# Reshaping a nanobody against a DUF192 protein

A loop tryptophan sits at the heart of this binding site, between a short strand and a nearby lysine. It belongs to our target, a DUF192 domain-containing protein from Alphaproteobacteria.

Target sequence: MIRRAASHIAAVALWVVTTSGLATAACSRDHVDLRGPWGQARFSVEVVDTPETRAQGLMHRKSLPARSGMLFIYEEPQRVAFWMKNTLIPLDMIFVEADGVVSHIHKNALPGDLTPIPGGDQVLVVLEVNAGIVETYGISVGTEMRHEVFSSEAAKWPC

Starting nanobody: EVQLVESGGGLVKPGGSLRLSCAASGFTSSIKLMAWFRQAPGKEREFVSAIDNGGKIEYADSVKGRFTISRDNAKNSLYLQMNSLRAEDTAVYYCAAVTNPYGPSYPNVDYVWGQGTLVTVSS

Predicted starting complex, target first:
């Protein structure tokens, strides 16, 4: 009888700990989640988060897998403007503010086009994927991104 | 602190040729890339051609084989030789330069712009 009462108390404590830990494990550095009225999707990402790695980006890459992307992370929300210098594959660009909300989308950026692509004034994160992904999934402004980069206080879709 | 002045625009018949020039002044040693853009009435400004410090050249598909970009580093000048001109080439042509494409906030591409020179292709 004493062992059953102790097991019930331990089981309750274990339940609380395990459920909390599982919820936080959904985020990682190496993938992002997107959700909106169009549904949900997950992309595997290569993170670039220094001036040098952001400057290189996807330059000289000959291909990108269909559910993969590059995630550009800035230190603080700021003005950004991208281009397709030395970029061999067409891309969609998804610009995200500090609350994880997509604020601007540029579709079908042309390889080698050096026209500046303004992303906005308060961009924390940019996701680059193959051109056509935005249209195929129906991804729109107001889409919510989940990734560990967004603070739990600011994020619309927390980890 | 970089200033750009375009010249050489004018009226030309279809099939004709025109050579645009762009003189750079000020802190020109900071220039990492120079480019030509154009803007037709009621249209967005569009990329035409660029050349970087290493001599790497890009052309928009619409001008490949007809336009030739070049640069004279000693004179801090950029040129655009435009051949086989068409009515669709009618636009204001802008010289542009990038001085810090890889700064701490990159990508944040920010061109310095000239005031433009008008090219009209008309019969």
């Amino acid at each position: 009888m004493i062992r059953r009462a102790a097991s019930h108390i331990a089981a309750v404590a274990l339940w609380v700990v395990t459920t909390s830990g599982l919820a936080t494990a959904a985020c990682s550095r190496d993938h992002v989640d997107l959700r909106g009225p169009w549904g949900q999707a997950r992309f595997s990402v290569e993170v670039v988060d220094t001036p040098e790695t952001r400057a290189q980006g996807l330059m000289h890459r000959k291909s990108l897998p269909a559910r993969s992307g590059m995630l550009f992370i800035y230190e603080e929300p700021q003005r950004v403007a991208f281009w397709m210098k030395n970029t061999l594959i067409p891309l969609d660009m998804i610009f995200v503010e500090a609350d994880g909300v997509v604020s601007h989308i540029h579709k079908n950026a042309l390889p080698g086009d050096l026209t500046p692509i303004p992303g906005g004034d308060q961009v924390l994160v940019v996701l680059e994927v193959n051109a056509g992904i935005v249209e195929t999934y129906g991804i729109s402004v107001g889409t919510e991104m989940r990734h560990e980069v967004f603070s739990s206080e600011a994020a619309k879709w927390p980890c | 602190e970089v200033q750009l002045v375009e010249s050489g625009g004018g009226l030309v018949k279809p099939g004709g040729s025109l050579r645009l020039s762009c003189a750079a002044s000020g802190f020109t040693s900071s220039i990492k890339l120079m480019a030509w853009f154009r803007q037709a009435p009621g249209k967005e400004r569009e990329f035409v051609s660029a050349i970087d410090n290493g001599g790497k050249i890009e052309y928009a598909d619409s001008v490949k084989g007809r336009f030739t970009i070049s640069r004279d580093n000693a004179k801090n000048s950029l040129y655009l030789q435009m051949n086989s001109l068409r009515a669709e080439d009618t636009a204001v042509y802008y010289c542009a330069a990038v001085t810090n494409p890889y700064g701490p906030s990159y990508p944040n591409v920010d061109y310095v712009w000239g005031q433009g020179t008008l090219v009209t292709v008309s019969s």

Every structure and change in binding here comes from computation, not measurement. Numbering is sequential along each chain, not by an antibody scheme.

The binder's CDR3 lies along target Val80 to Phe82 and reaches the helix bearing Arg54. Binder Leu33 rests on target Trp83, CDR2 faces target Lys85 and Asn86, and framework Phe37 and Phe47 cover the target loop from Asp113 to Pro116. This design begins as the current lead.

## p.Tyr102Asp

Binder Tyr102, in CDR3, has no steady target contact. Should we prioritize p.Tyr102Asp?

Result: No, predicted binding falls. Aspartate finds no partner either, and neighbouring residues lose their packing on target Arg54 and Ala55, despite small gains elsewhere. The substitution may shift the loop.

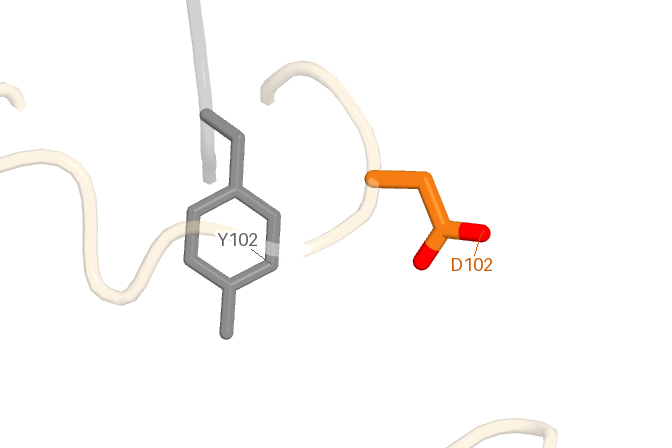
The p.Tyr102Asp site, old binder laid onto the new pose, with the old side chain gray and the new orange; target residues, elsewhere blue, are too distant to draw. These views use one predicted model apiece and draw its polar contacts as dashes; some don't hold up in repeat predictions, and the text doesn't count them.

## p.Asn108Gln and p.Tyr111Asp

In CDR3, Asn108 touches target Val80 and hydrogen-bonds to Ala81, while Tyr111 touches target Pro116 and bonds to the Leu114 backbone. Do these substitutions make a better or worse binder?

Result: A far worse one, by prediction. No reliable pose emerges. Losing the ring or lengthening the amide could be responsible.

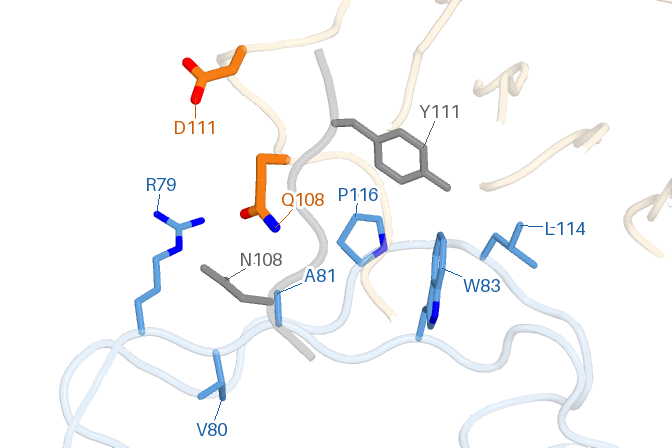
The p.Asn108Gln and p.Tyr111Asp variant laid onto the earlier pose, near target Val80, Ala81, Leu114 and Pro116.

## p.Tyr106Ile and p.Val109Leu

Binder Tyr106 contacts target Arg54 and Ala55. Binder Val109 pairs backbones with target Ala81 and nestles against Trp83 and Pro116. Could these substitutions tighten the hold?

Result: No, the expected hold is far looser, with no trustworthy pose. Leucine may crowd a snug space, or isoleucine may replace the ring poorly.

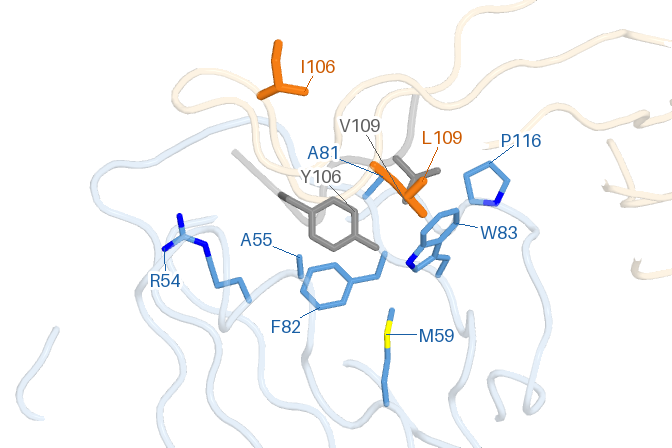
Close-up of p.Tyr106Ile and p.Val109Leu with target Arg54, Ala55, Ala81, Trp83 and Pro116.

## p.Pro107Trp

Binder Pro107 lies against target Arg54, Phe72 and Phe82, its backbone bonding to Tyr74. Which way does affinity move with p.Pro107Trp?

Result: Downward, in the prediction. The binder's placement becomes uncertain, perhaps because tryptophan is too large for this recess.

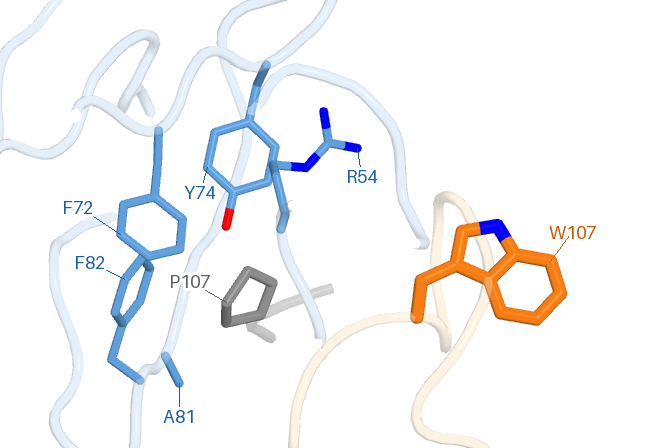
The p.Pro107Trp variant laid onto the earlier pose, near target Arg54, Phe72, Tyr74 and Phe82.

## p.Pro104Trp

The backbone of CDR3's Pro104 hydrogen-bonds to target Arg54. Does p.Pro104Trp beat the current lead?

Result: No, it is modelled as a far poorer binder, without a dependable pose. Trading a rigid proline for a bulky ring may distort the loop.

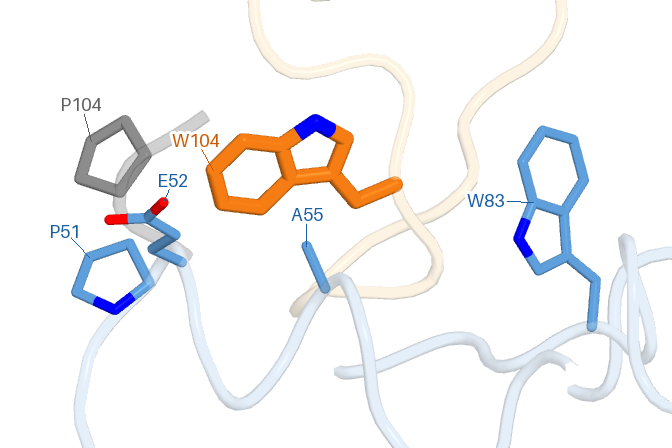
The p.Pro104Trp variant laid onto the earlier pose, near target Pro51, Glu52, Ala55 and Trp83.

## p.Tyr102Gly and p.Tyr106Lys

Binder Tyr102 lacks a steady partner, whereas Tyr106 meets the target helix at Arg54 and Ala55. Is this pair affinity-enhancing, affinity-reducing or neutral?

Result: Strongly affinity-reducing, as computed. The new contacts are unresolved. Glycine could slacken the loop, and lysine could repel target Arg54.

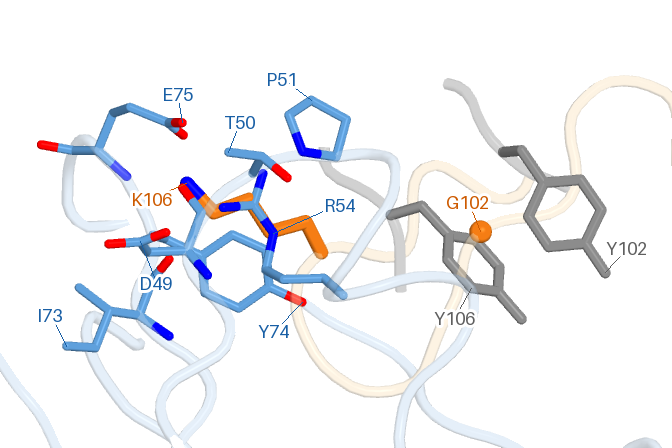
The p.Tyr102Gly and p.Tyr106Lys variant laid onto the earlier pose, near target Pro51, Arg54 and Tyr74.

## p.Lys56Arg and p.Tyr111Glu

CDR2's Lys56 hydrogen-bonds to target Asn86, and binder Tyr111 meets target Leu114 and Pro116. Does this variant deserve priority?

Result: No, predicted binding falls sharply, and no pose is convincing. Again an acid replaces Tyr111, suggesting that its ring matters, although neither variant isolates it.

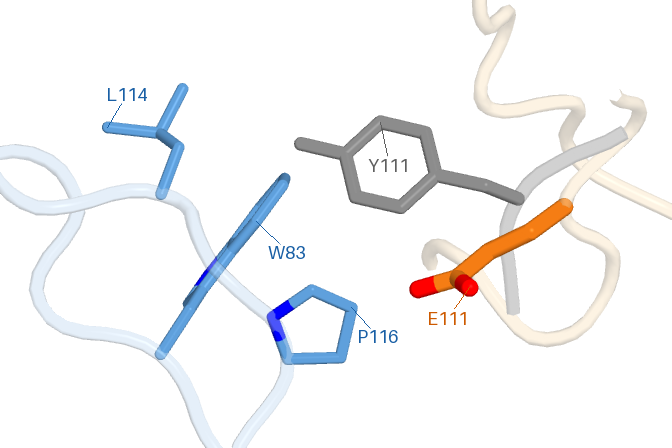
The p.Tyr111Glu site laid onto the earlier pose, near target Trp83, Leu114 and Pro116.

## p.Asp52Pro

CDR2's Asp52 forms a salt bridge with target Lys85. Is the binder better or worse with p.Asp52Pro?

Result: Much worse, the prediction says, with no settled placement. Proline removes the charge and constrains the backbone, and either could explain the loss.

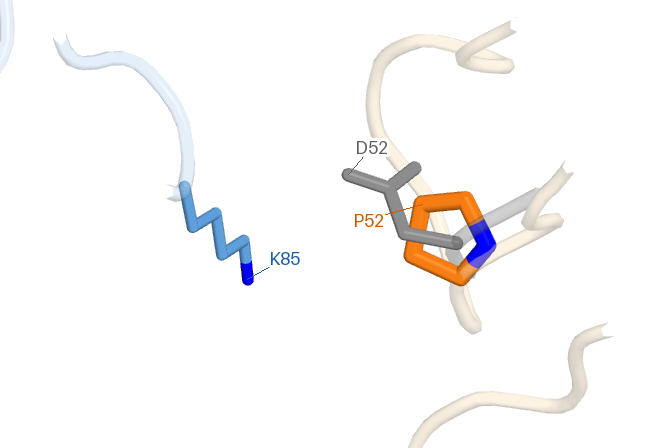
Close-up of p.Asp52Pro with target Lys85.

## p.Pro107Val

Return to binder Pro107, tucked against target Arg54, Phe72 and Phe82. Could p.Pro107Val grip more tightly?

Result: No, the modelled grip is far looser and the pose uncertain. Valine is modest in size, so its branching may be what suits this spot poorly.

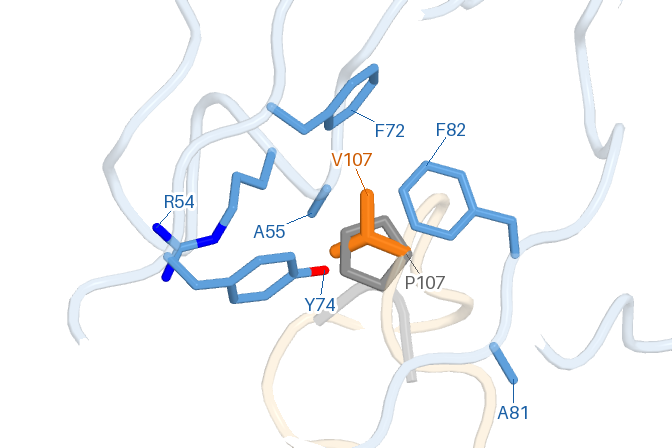
Close-up of p.Pro107Val with target Arg54, Phe72, Tyr74 and Phe82.

## p.Lys32Tyr and p.Asn108Leu

CDR1's Lys32 makes no lasting contact, while binder Asn108 meets target Val80 and bonds to Ala81. Where does affinity go when both change?

Result: Upward, by prediction, and this variant becomes the current lead. Tyr32 lies against target Trp83 and Lys85. Leu108 gives up the hydrogen bonds but covers target Arg79, Val80 and Ala81. Added packing, or one less positive charge near Lys85, may help, but neither substitution can take sole credit.

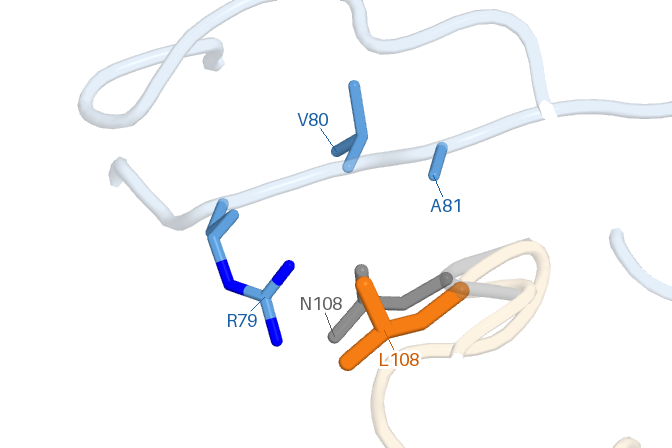
Close-up of p.Asn108Leu with target Arg79, Val80 and Ala81.

## p.Val98Ile

Val98, at the base of CDR3, touches target Trp83. Is the p.Val98Ile version better than the current lead?

Result: Yes, it is the better binder as computed, and we keep it. Yet Ile98 has no steady contact, and binder Tyr32 leaves Trp83. The contacts do not explain the gain.

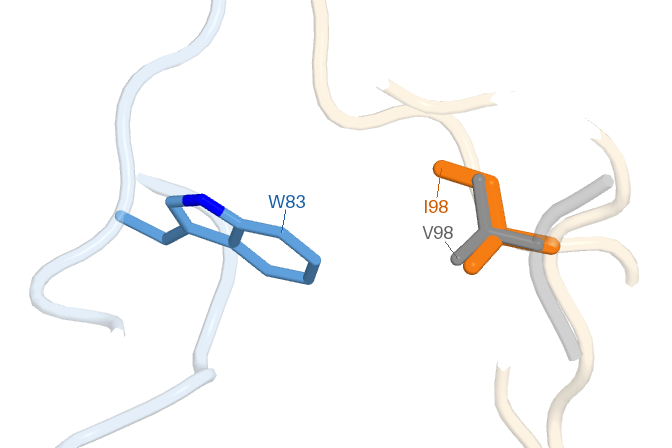
Close-up of p.Val98Ile with target Trp83.

## p.Lys56Asp

Binder Lys56 hydrogen-bonds to target Asn86, next to Lys85. How would you classify p.Lys56Asp?

Result: Affinity-enhancing in the prediction, so it joins the current lead. Asp56 keeps the Asn86 bond and adds a salt bridge to Lys85. Binder Tyr32 now hydrogen-bonds to that lysine, and Ile98 reaches target Trp83. Turning a like charge into an opposite one probably accounts for the gain.

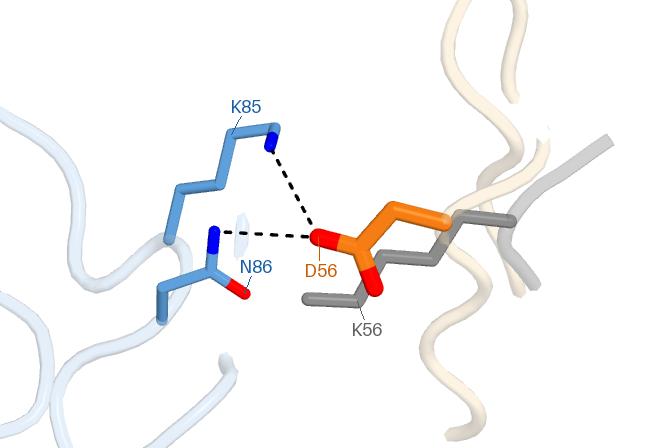
Close-up of p.Lys56Asp with target Lys85 and Asn86.

## p.Tyr102Arg and p.Pro107Ser

In the current lead, Tyr102 touches target Ala55, while Pro107 touches target Phe82 and bonds through its backbone to Tyr74 and Ala81. Should we prioritize this pair?

Result: There is no particular reason to, since predicted binding is about unchanged, and the current lead stays. Arg102 has no steady partner, but Ser107 bonds to both Tyr74 and Ala81. Small serine may fit where valine and tryptophan do not, though the surrounding binder has also changed.

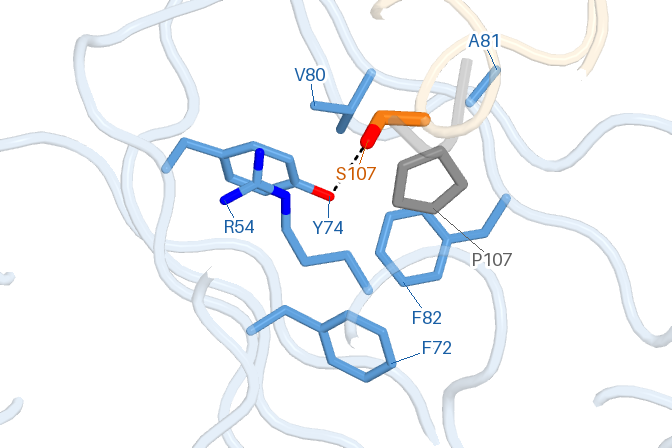
Close-up of p.Pro107Ser with target Tyr74, Ala81 and Phe82.

## p.Ile98Val and p.Leu108Asn

Binder Ile98 rests on target Trp83, and Leu108 on target Arg79 and Val80. Is restoring both original residues better or worse?

Result: Neither; modelled binding stays comparable, and the current lead stands. Val98 only grazes Trp83, while Asn108 regains its bonds to target Ala81. Hydrogen bonding may offset lost packing, which cautions against calling Ile98 or Leu108 essential.

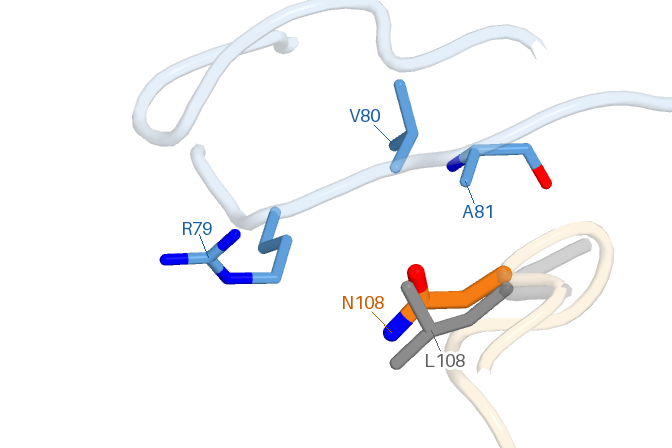
Close-up of p.Leu108Asn with target Arg79, Val80 and Ala81.

## p.Asp110Arg

CDR3's Asp110 forms a salt bridge with target Arg79. Could p.Asp110Arg give a tighter hold?

Result: No, the expected hold stays similar, so Asp110 remains. Two positive charges now sit close together, perhaps tolerated because water screens them.

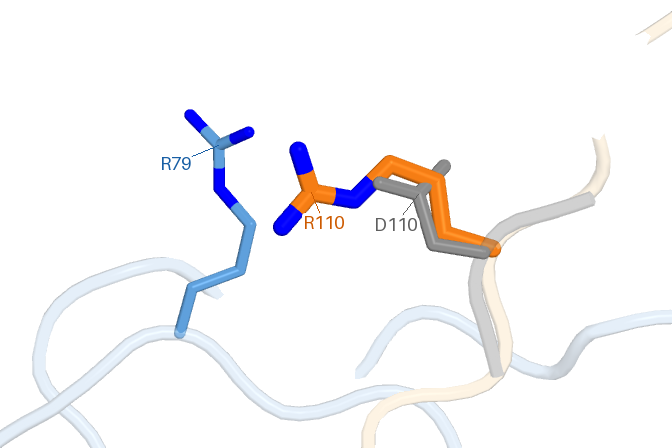
Close-up of p.Asp110Arg with target Arg79.

## p.Leu108Asp

Binder Leu108 leans on target Arg79 and Val80. In which direction does p.Leu108Asp move affinity?

Result: Predicted affinity stays roughly put, and we retain leucine. Aspartate gains a salt bridge to Arg79 but leaves Val80, plausibly an even trade.

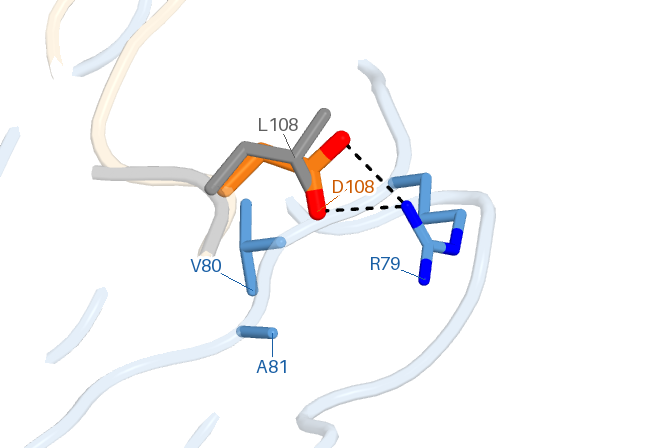
Close-up of p.Leu108Asp with target Arg79, Val80 and Ala81.

## p.Asp110Ser

Binder Asp110 still pairs with target Arg79. Does p.Asp110Ser improve on the current lead?

Result: No, they are computed to be on par, and the current lead is unchanged. Serine makes no steady contact, again suggesting that this salt bridge contributes little.

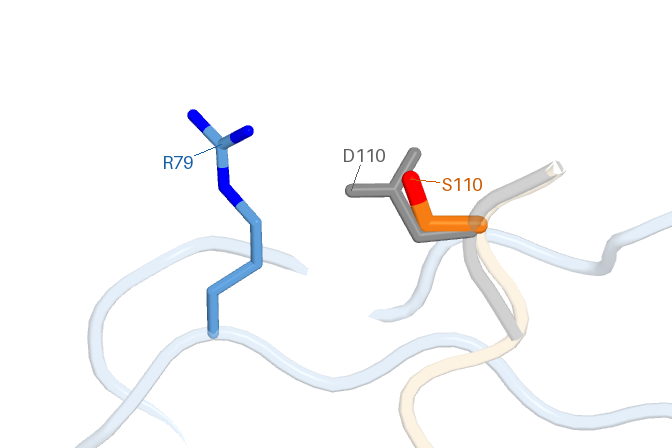
Close-up of p.Asp110Ser with target Arg79.

## What does this target want?

The best design carries p.Lys32Tyr, p.Lys56Asp, p.Val98Ile and p.Asn108Leu. It is predicted to bind far better than the start, with a confidently modelled interface.

Final sequence: EVQLVESGGGLVKPGGSLRLSCAASGFTSSIYLMAWFRQAPGKEREFVSAIDNGGDIEYADSVKGRFTISRDNAKNSLYLQMNSLRAEDTAVYYCAAITNPYGPSYPLVDYVWGQGTLVTVSS

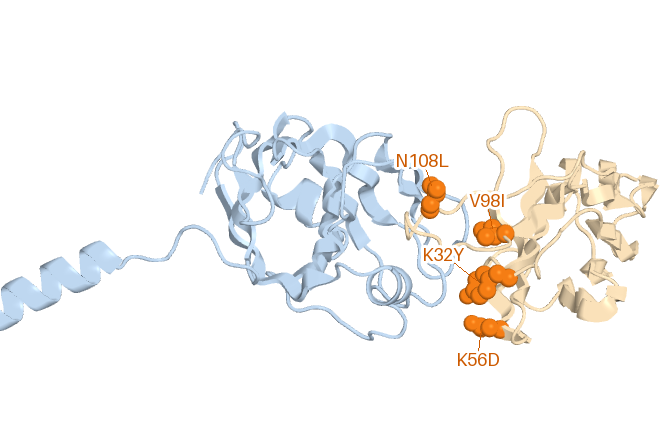
The final complex, target pale blue and binder pale orange, with side chains that differ from the start as orange spheres.

The predictions favor surrounding target Lys85 with acids at binder positions 52 and 56, alongside Tyr32. They favor nonpolar cover for target Trp83 and the Leu114 to Pro116 loop, supplied by binder Leu33, Phe37, Phe47, Ile98, Val109 and Tyr111, though the first three are never varied.

In CDR3, they favor keeping Pro104, a compact proline or possibly serine at 107, and backbone pairing with target Ala81. Binder positions 108 and 110, beside target Arg79, accept several kinds of side chain.

They argue against proline at binder position 52, aspartate at 102, tryptophan at 104, and tryptophan or valine at 107. Replacing binder Tyr106, Val109 or Tyr111 also looks risky, although that evidence comes only from paired substitutions.